Client: The site on this dynein light chain sets a helix crowded with glutamates beside a strand, with a few hydrophobic side chains among the charges. How does a nanobody satisfy all that at once?

Target: MDTKDAPTSGTPSDVGVTTATPPKATIKNVDMSEEMQQESIEIAIKAMEQFQIEKDIAAHCKREFDKKYGPTWHVVVGKNFGSYVTHETKHFIYFYVGPLALLIWKS

Starting nanobody: QVQLVESGGGLVQAGGSLRLSCAASGATSGLTSTTWFRQAPGKEREFVAAVLGSGGSTTYLPSVKGRFTISRDNAKNTVYLQMSSLKPEDTAVYYCGGLWRSLENPLEYDYYWGQGTQVTVSS

Structure prediction before any mutation:
Amino acid sequence: MDTKDAPTSGTPSDVGVTTATPPKATIKNVDMSEEMQQESIEIAIKAMEQFQIEKDIAAHCKREFDKKYGPTWHVVVGKNFGSYVTHETKHFIYFYVGPLALLIWKS
Amino acid sequence: QVQLVESGGGLVQAGGSLRLSCAASGATSGLTSTTWFRQAPGKEREFVAAVLGSGGSTTYLPSVKGRFTISRDNAKNTVYLQMSSLKPEDTAVYYCGGLWRSLENPLEYDYYWGQGTQVTVSS
């Protein structure tokens, strides 16, 4: 029977809602308040729990940032990309959650 | 290195109140934020409330704002979710999650989950 109803940390049964292993996040480059940095990681983890496709994760993160902090945010999600962007001061973060890179900025 | 344990769930009538606790143990000095989520049967997990950083900034799911209050007791390493005016649609398993920052590598974070506590609101 379907067991998707109860995500738990470390569960061996893997129910498709959460992984058994807690994700690790690593900030690679940042110009952002500590509170926003932590929110970026929280939003990304929530998005990755709901979505499997990189563009859907990016869309979710973008919408959450626009809603919480006002437009206009941009998000790139992937494993192998180059980037060069101009951002508003204090509104840029580049970080990993596991193997997935996220670039979030406002301009 | 951090363990989170939820408690305080149970059966309550509509309009009633419950207080959930998320108790942290282990290397708790690294916890930077605590978030409550809930998941009802057959539904996706849903953000409920979070308390962030040392400043204690809070955010809420719009449908619970004004009814639920998240708070932190740093002396007890415990985060509470005070739920009031409960409705049947609040029925779910409630989980706390915590964002932990490494003391040795302050650009590195880990996320921890508790096992959840059942809240059932009867009509």

Consultant: At the start, CDR3 runs along the strand, making backbone hydrogen bonds to target P23, A25 and I27, while CDR1 and CDR2 meet the helix. Numbering is sequential along each chain, without an antibody scheme. Every structure and binding effect here is computed, not measured. Each round makes swaps in the running best nanobody and is judged against it.

Client: What does E108D/Y111N do?

Consultant: It ranks far lower. Binder E108 forms a salt bridge with target K24, and Y111 lies against target P23, E42 and I45. Both replacements are shorter, and asparagine lacks the ring's broad surface. The variant cannot be placed reliably, so its contacts are unknown and the start remains the running best.

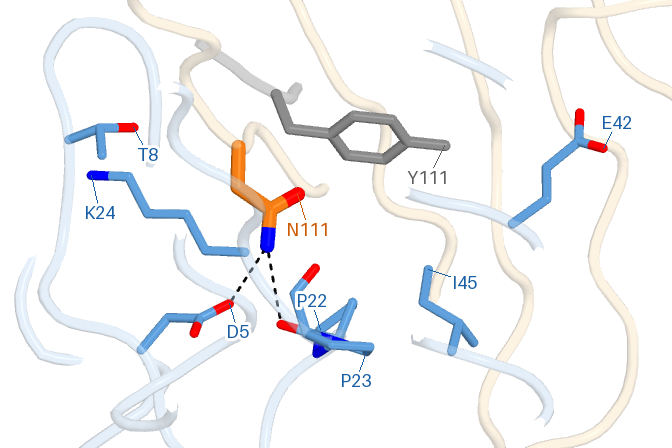
Y111N near target P23, E42 and I45, with the old side chain gray, the new one orange and target residues blue. The close-ups each come from a single predicted structure, whose polar contacts are dashed; the text counts only contacts that most of the models share.

Client: And Y109A/Y111L?

Consultant: This is predicted to weaken binding greatly. Binder Y109 rests against target Q38 and I41, so the pair removes aromatic rings from neighboring parts of the helix. Lost surface coverage is a plausible cause, though no dependable pose emerges to support it.

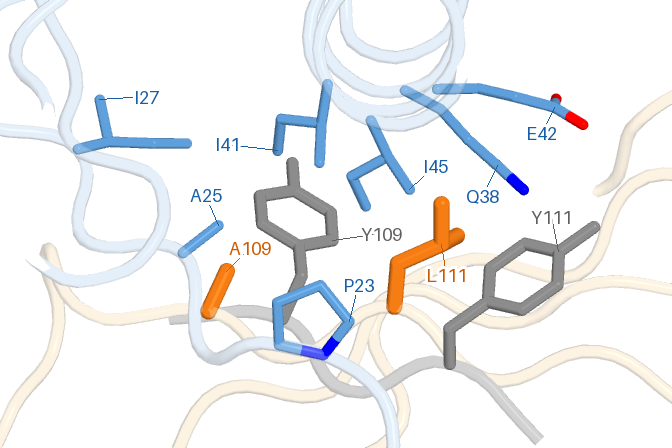
Y109A/Y111L among target P23, Q38, I41 and I45.

Client: How about R101S/E108T/D110N?

Consultant: It is far inferior by the score. Binder R101 pairs with target E34, and E108 and D110 both pair with target K24. Neutral replacements cannot keep those salt bridges, but with the pose uncertain, no single loss can be blamed.

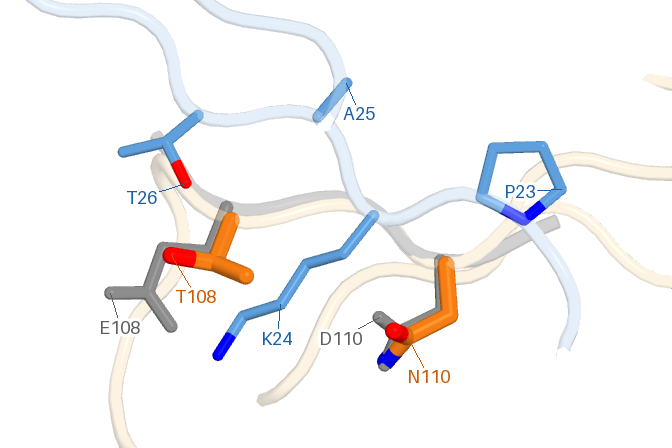
E108T/D110N beside target K24 and T26.

Client: What comes of S57H/Y109Q?

Consultant: It ranks much lower. Binder S57, in CDR2, hydrogen-bonds to target E35, and histidine is bulkier. Glutamine puts a flexible polar group where the Y109 ring covers target I41. Either might disturb the fit, and the prediction settles on no trustworthy arrangement.

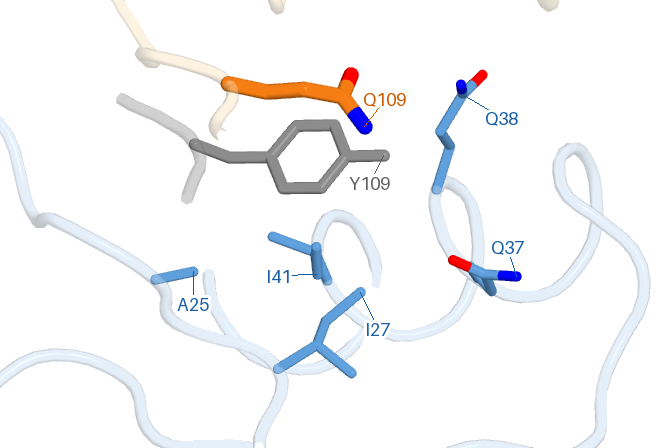
Y109Q, laid onto the earlier design's pose, near target Q38 and I41.

Client: What about L99I/Y111I?

Consultant: The pair is far inferior by the score. Binder L99, in CDR3, sits against target Q38 and I41. Isoleucine is hydrophobic but branches close to the backbone, so it fills space differently from leucine or tyrosine. Shape may therefore matter, although this pose is also unresolved.

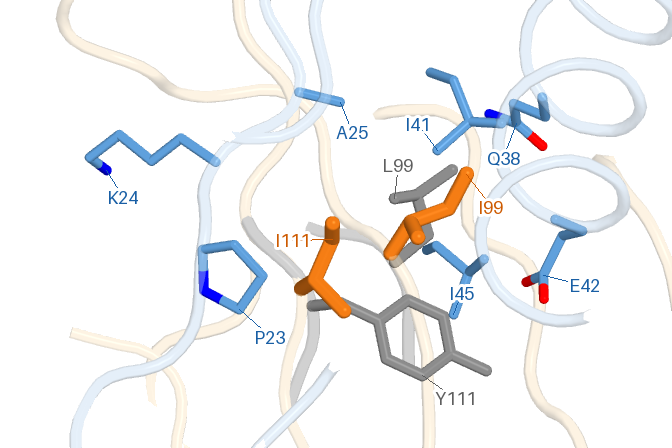
L99I/Y111I near target Q38, I41, E42 and I45.

Client: Where does G55R/L107N/D110Y land?

Consultant: It ranks higher and becomes the running best. Binder N107 keeps leucine's backbone pairing and contact with target I27, and adds a side-chain hydrogen bond to that residue's backbone. Y110 gives up the salt bridge to target K24 but lies against K24 and P22, while R55, in CDR2, only grazes target E35. The pose shifts, and binder Y111 loses side-chain contact with target P23. An amide suits a strand edge and a ring suits proline, but the three swaps share the credit.

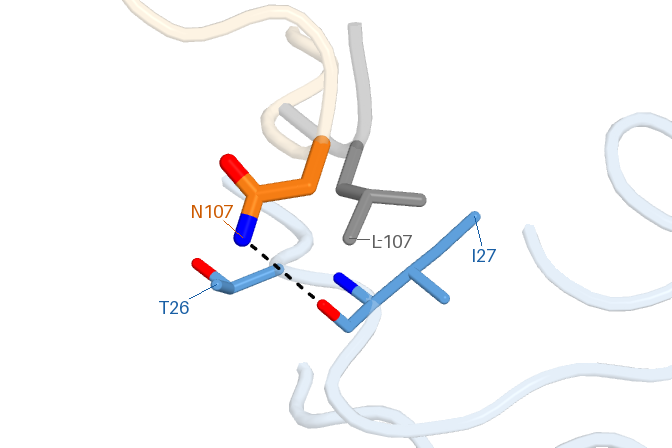
L107N beside target T26 and I27.

Client: From there, what does R101N/Y111S do?

Consultant: It is predicted to weaken binding. Binder N101 loses the salt bridge to target E34. S111 keeps the backbone bond to target P23, but loses tyrosine's hydrogen bond to target E42 and its contact with E42 and I45. The pose moves too. Backbone pairing apparently cannot make up for these side chains.

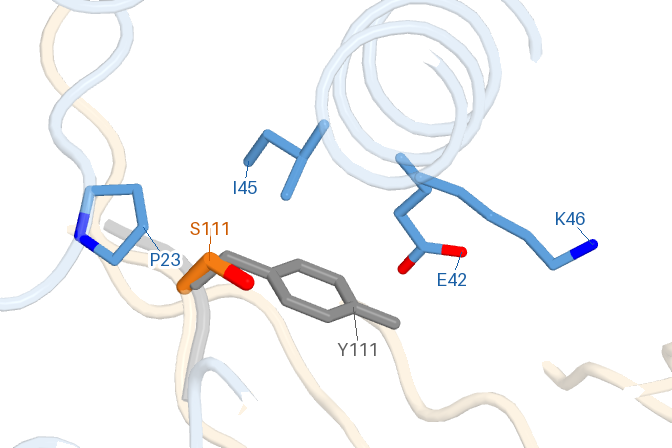
Y111S near target P23, E42 and I45.

Client: And T35F alone?

Consultant: It ranks about level, so T35 stays. This CDR1 position trades a hydrogen bond to target E42 for ring contact with the same residue. As the pose adjusts, binder F47 gains contact with target K46, while N107 loses its extra bond to target I27. The gains and losses seem to cancel.

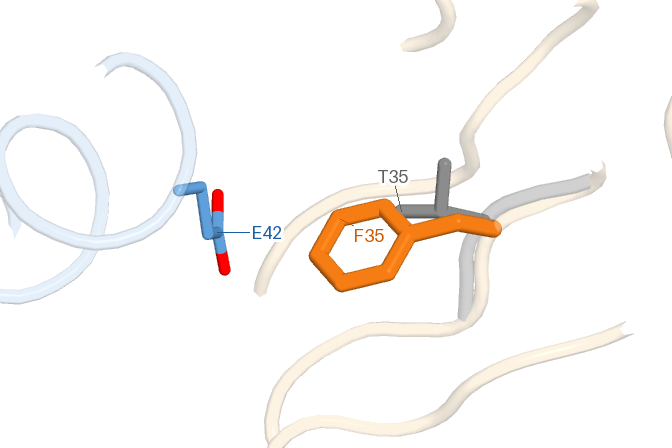
T35F beside target E42, with the old binder laid onto the new pose.

Client: How does N107H/Y111N fare?

Consultant: It is much inferior by the score. Histidine replaces the amide that bonds to the backbone of target I27, and asparagine replaces the ring over target E42 and I45. No reliable pose results. Y111N also appears in the first round, which casts suspicion on it without isolating it.

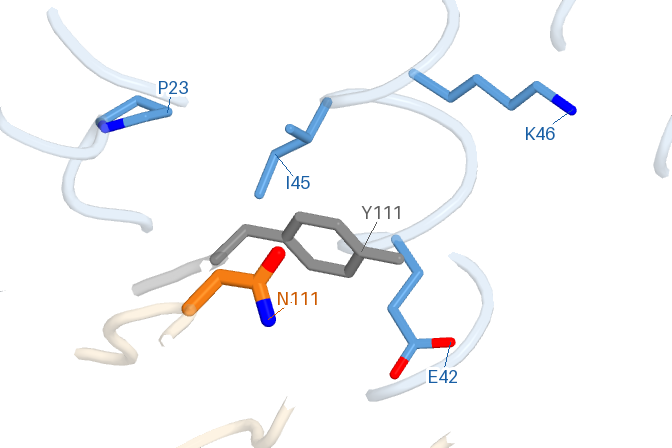
Y111N near target P23, E42, I45 and K46.

Client: What of S33T/T35V/L99A?

Consultant: These are predicted to weaken binding sharply. Binder S33, in CDR1, only brushes target Q38. Valine removes the hydroxyl that T35 offers target E42, and alanine removes most of the leucine against Q38. That may leave the helix poorly covered, but the placement is too uncertain to tell.

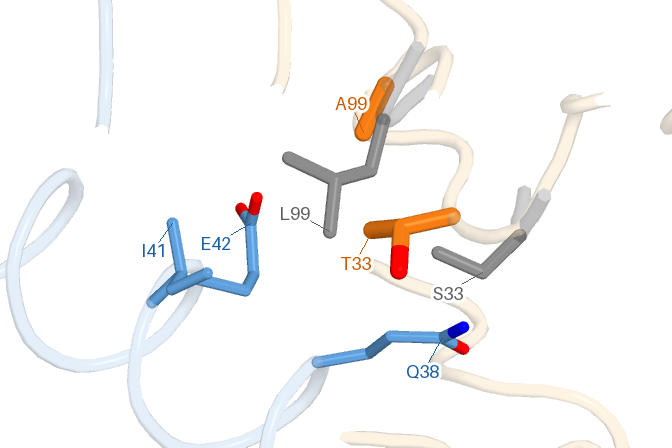
S33T/L99A near target Q38, I41 and E42.

Client: And L52K/E108M/Y111V?

Consultant: It ranks lower. In CDR2, L52 touches target E35, whereas K52 forms salt bridges with target E39 and E42, though it also nears the like-charged target K68. M108 loses the salt bridge to target K24. V111 reaches target P23 and I45 but loses E42, and in the shifted pose binder T35 loses its E42 bond too. The losses may mask a useful charge at 52.

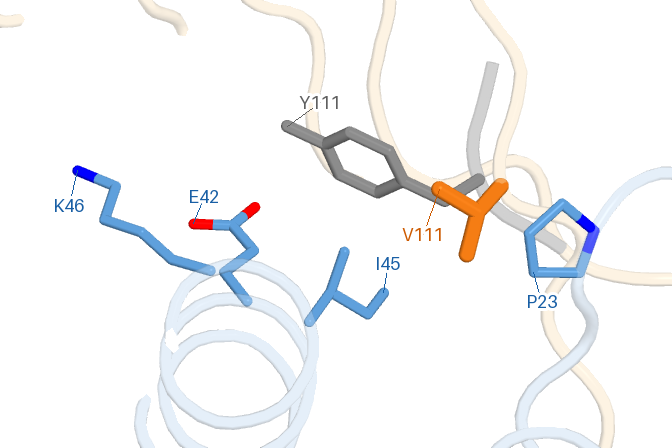
Y111V near target P23, E42 and I45.

Client: What happens with L99F/Y109M?

Consultant: It ranks far lower. Binder F99 extends from target Q38 to I41 and E42. M109 keeps the backbone bond to target A25, but loses the contacts tyrosine makes with target I27 and I41 in the running best. The pose shifts, and a ring at 99 seemingly cannot replace one at 109.

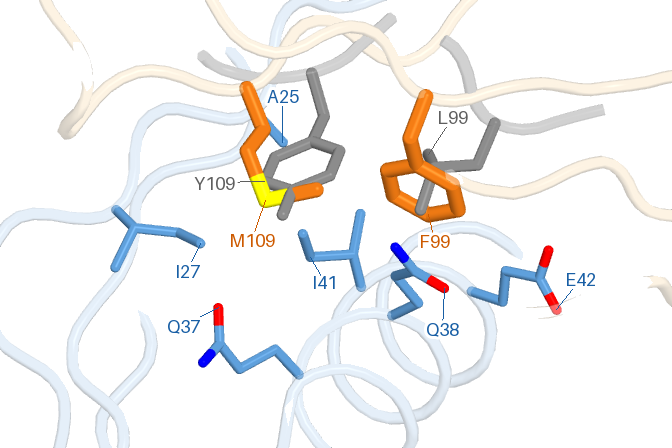
L99F/Y109M among target I27, Q38, I41 and E42.

Client: How about S57R/E108D?

Consultant: This is superior by the score, and both swaps carry forward. Binder R57 lies against target E35 in place of serine's hydrogen bond, bringing positive charge toward the acidic helix. D108 keeps the salt bridge to target K24 and now hydrogen-bonds to target T26. With the pose shifted, binder L52 reaches target E39 and N107 loses its extra bond. Either swap could be responsible, but E108D is evidently tolerated here, despite the first round.

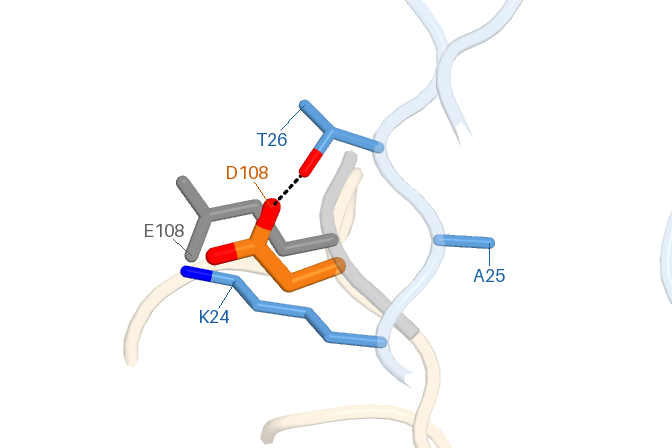
E108D beside target K24 and T26.

Client: What does S33D/T59L/D108T give?

Consultant: It is predicted to weaken binding substantially. Binder T59, in CDR2, has no lasting target contact. D33 brings negative charge toward the acidic helix, and T108 removes the charge paired with target K24. Both look electrostatically unfavorable, though there is no credible pose to inspect.

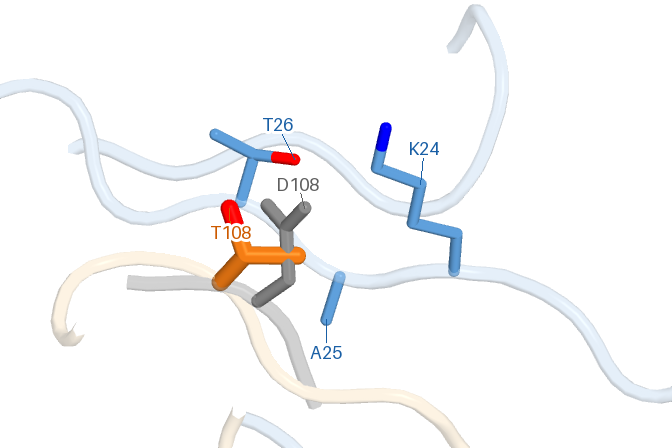
D108T beside target K24 and T26.

Client: And R101K/Y111L?

Consultant: It is far inferior by the score. Binder K101 preserves the salt bridge to target E34. L111 keeps the P23 backbone bond and I45 contact on the target, but loses tyrosine's hold on E42 and K46, and the pose shifts. That points toward the missing tyrosine, without clearing the lysine.

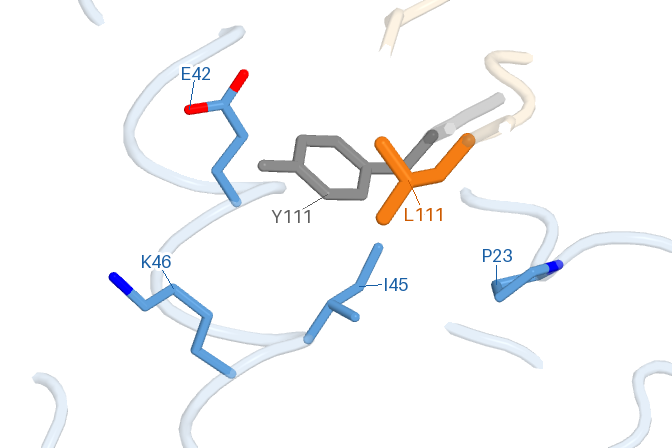
Y111L near target P23, E42, I45 and K46.

Client: What about L52R alone?

Consultant: It is predicted to strengthen binding and joins the running best. Arginine keeps leucine's contacts with target E35 and E39 and adds salt bridges to target E39 and E42. Nearby, binder S33 gains a hydrogen bond to E42 as Y111 loses its own, and the backbone of binder S54 bonds to target E34. This swap earns the credit alone, probably because its long chain preserves contact while its charged tip meets the glutamates.

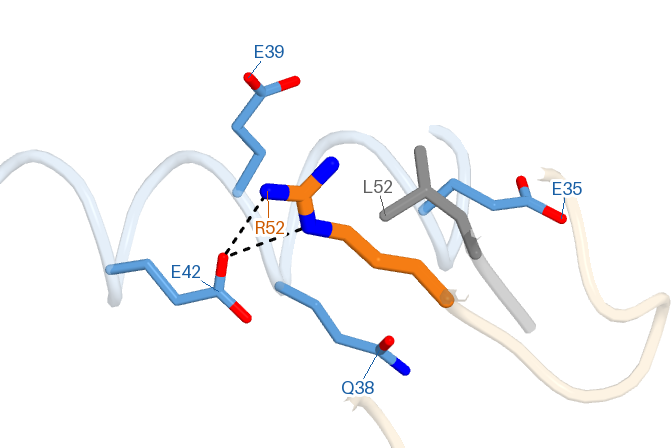
L52R among target E35, Q38, E39 and E42.

Client: How does L103S/D108E compare?

Consultant: It is essentially unchanged by the score, so the running best stands. Binder position 103, in CDR3, makes no persistent contact with either side chain. E108 keeps the salt bridge to target K24 and touches target T26 without the hydrogen bond. Either acid appears to serve.

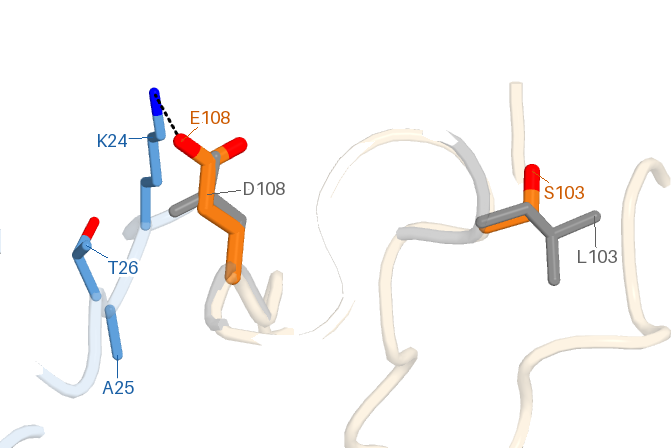
L103S/D108E, with target K24, A25 and T26.

Client: And D108R/Y109G?

Consultant: It ranks much lower. Binder R108 leaves target K24 and T26 for K28. G109 loses the ring contacts, and its backbone pairs with target I27 instead of A25, in a different pose. Charge reversal and the missing ring may together push the loop out of register.

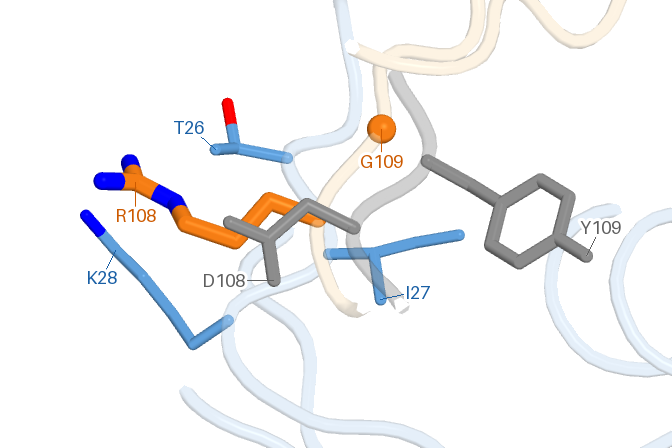
D108R/Y109G near target T26, I27 and K28, with the old binder laid onto the new pose.

Client: What does Y109D do alone?

Consultant: It is inferior by the score. Aspartate keeps the backbone bond to target A25 and some contact with I41, but no longer reaches target I27. Binder R52 gains contact with target Q38, which does not compensate. A small charged group presumably suits these isoleucines less well than a broad ring.

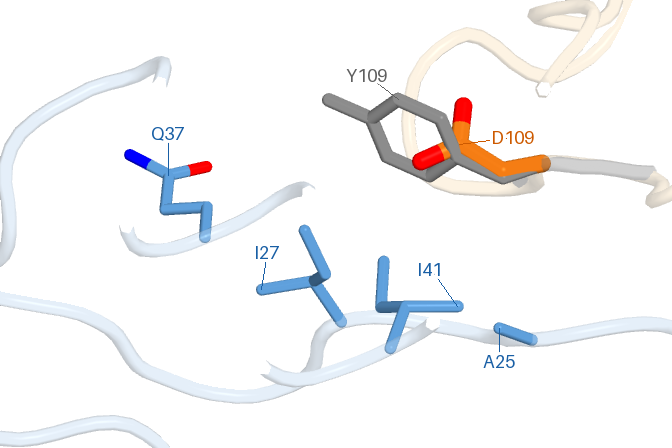
Y109D near target A25, I27 and I41.

Client: Which design comes out best overall?

Consultant: The one carrying L52R/G55R/S57R/L107N/E108D/D110Y. It ranks far higher than the start, and its predicted interface is confident.

Final nanobody: QVQLVESGGGLVQAGGSLRLSCAASGATSGLTSTTWFRQAPGKEREFVAAVRGSRGRTTYLPSVKGRFTISRDNAKNTVYLQMSSLKPEDTAVYYCGGLWRSLENPNDYYYYWGQGTQVTVSS

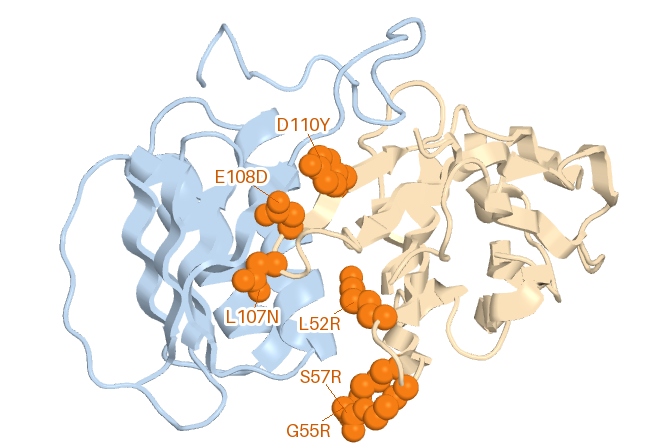
The whole final complex, with the target pale blue, the binder pale orange and side chains that differ from the start as orange spheres.

Client: So what does this target want from a binder?

Consultant: The predictions favor a CDR3 whose backbone at 107, 109 and 111 pairs with target I27, A25 and P23. They favor tyrosine at binder 109, spanning target I27 and I41, and at 111, over target I45. Every variant replacing either ranks lower, although only Y109D is tested alone. Binder 108 suits either acid facing target K24, and leucine remains at 99 against target Q38, I41 and E42.

Toward the helix, they favor positive charge, most clearly binder R52 reaching target E39 and E42. R55 and R57 by target E35, like N107 and Y110 along the strand, belong to the best design but are supported only in combination. The changes to avoid, by these predictions, are shrinking the tyrosines at 109 and 111, removing or reversing the charge at 108 and, more tentatively, adding an acid opposite the target's glutamates.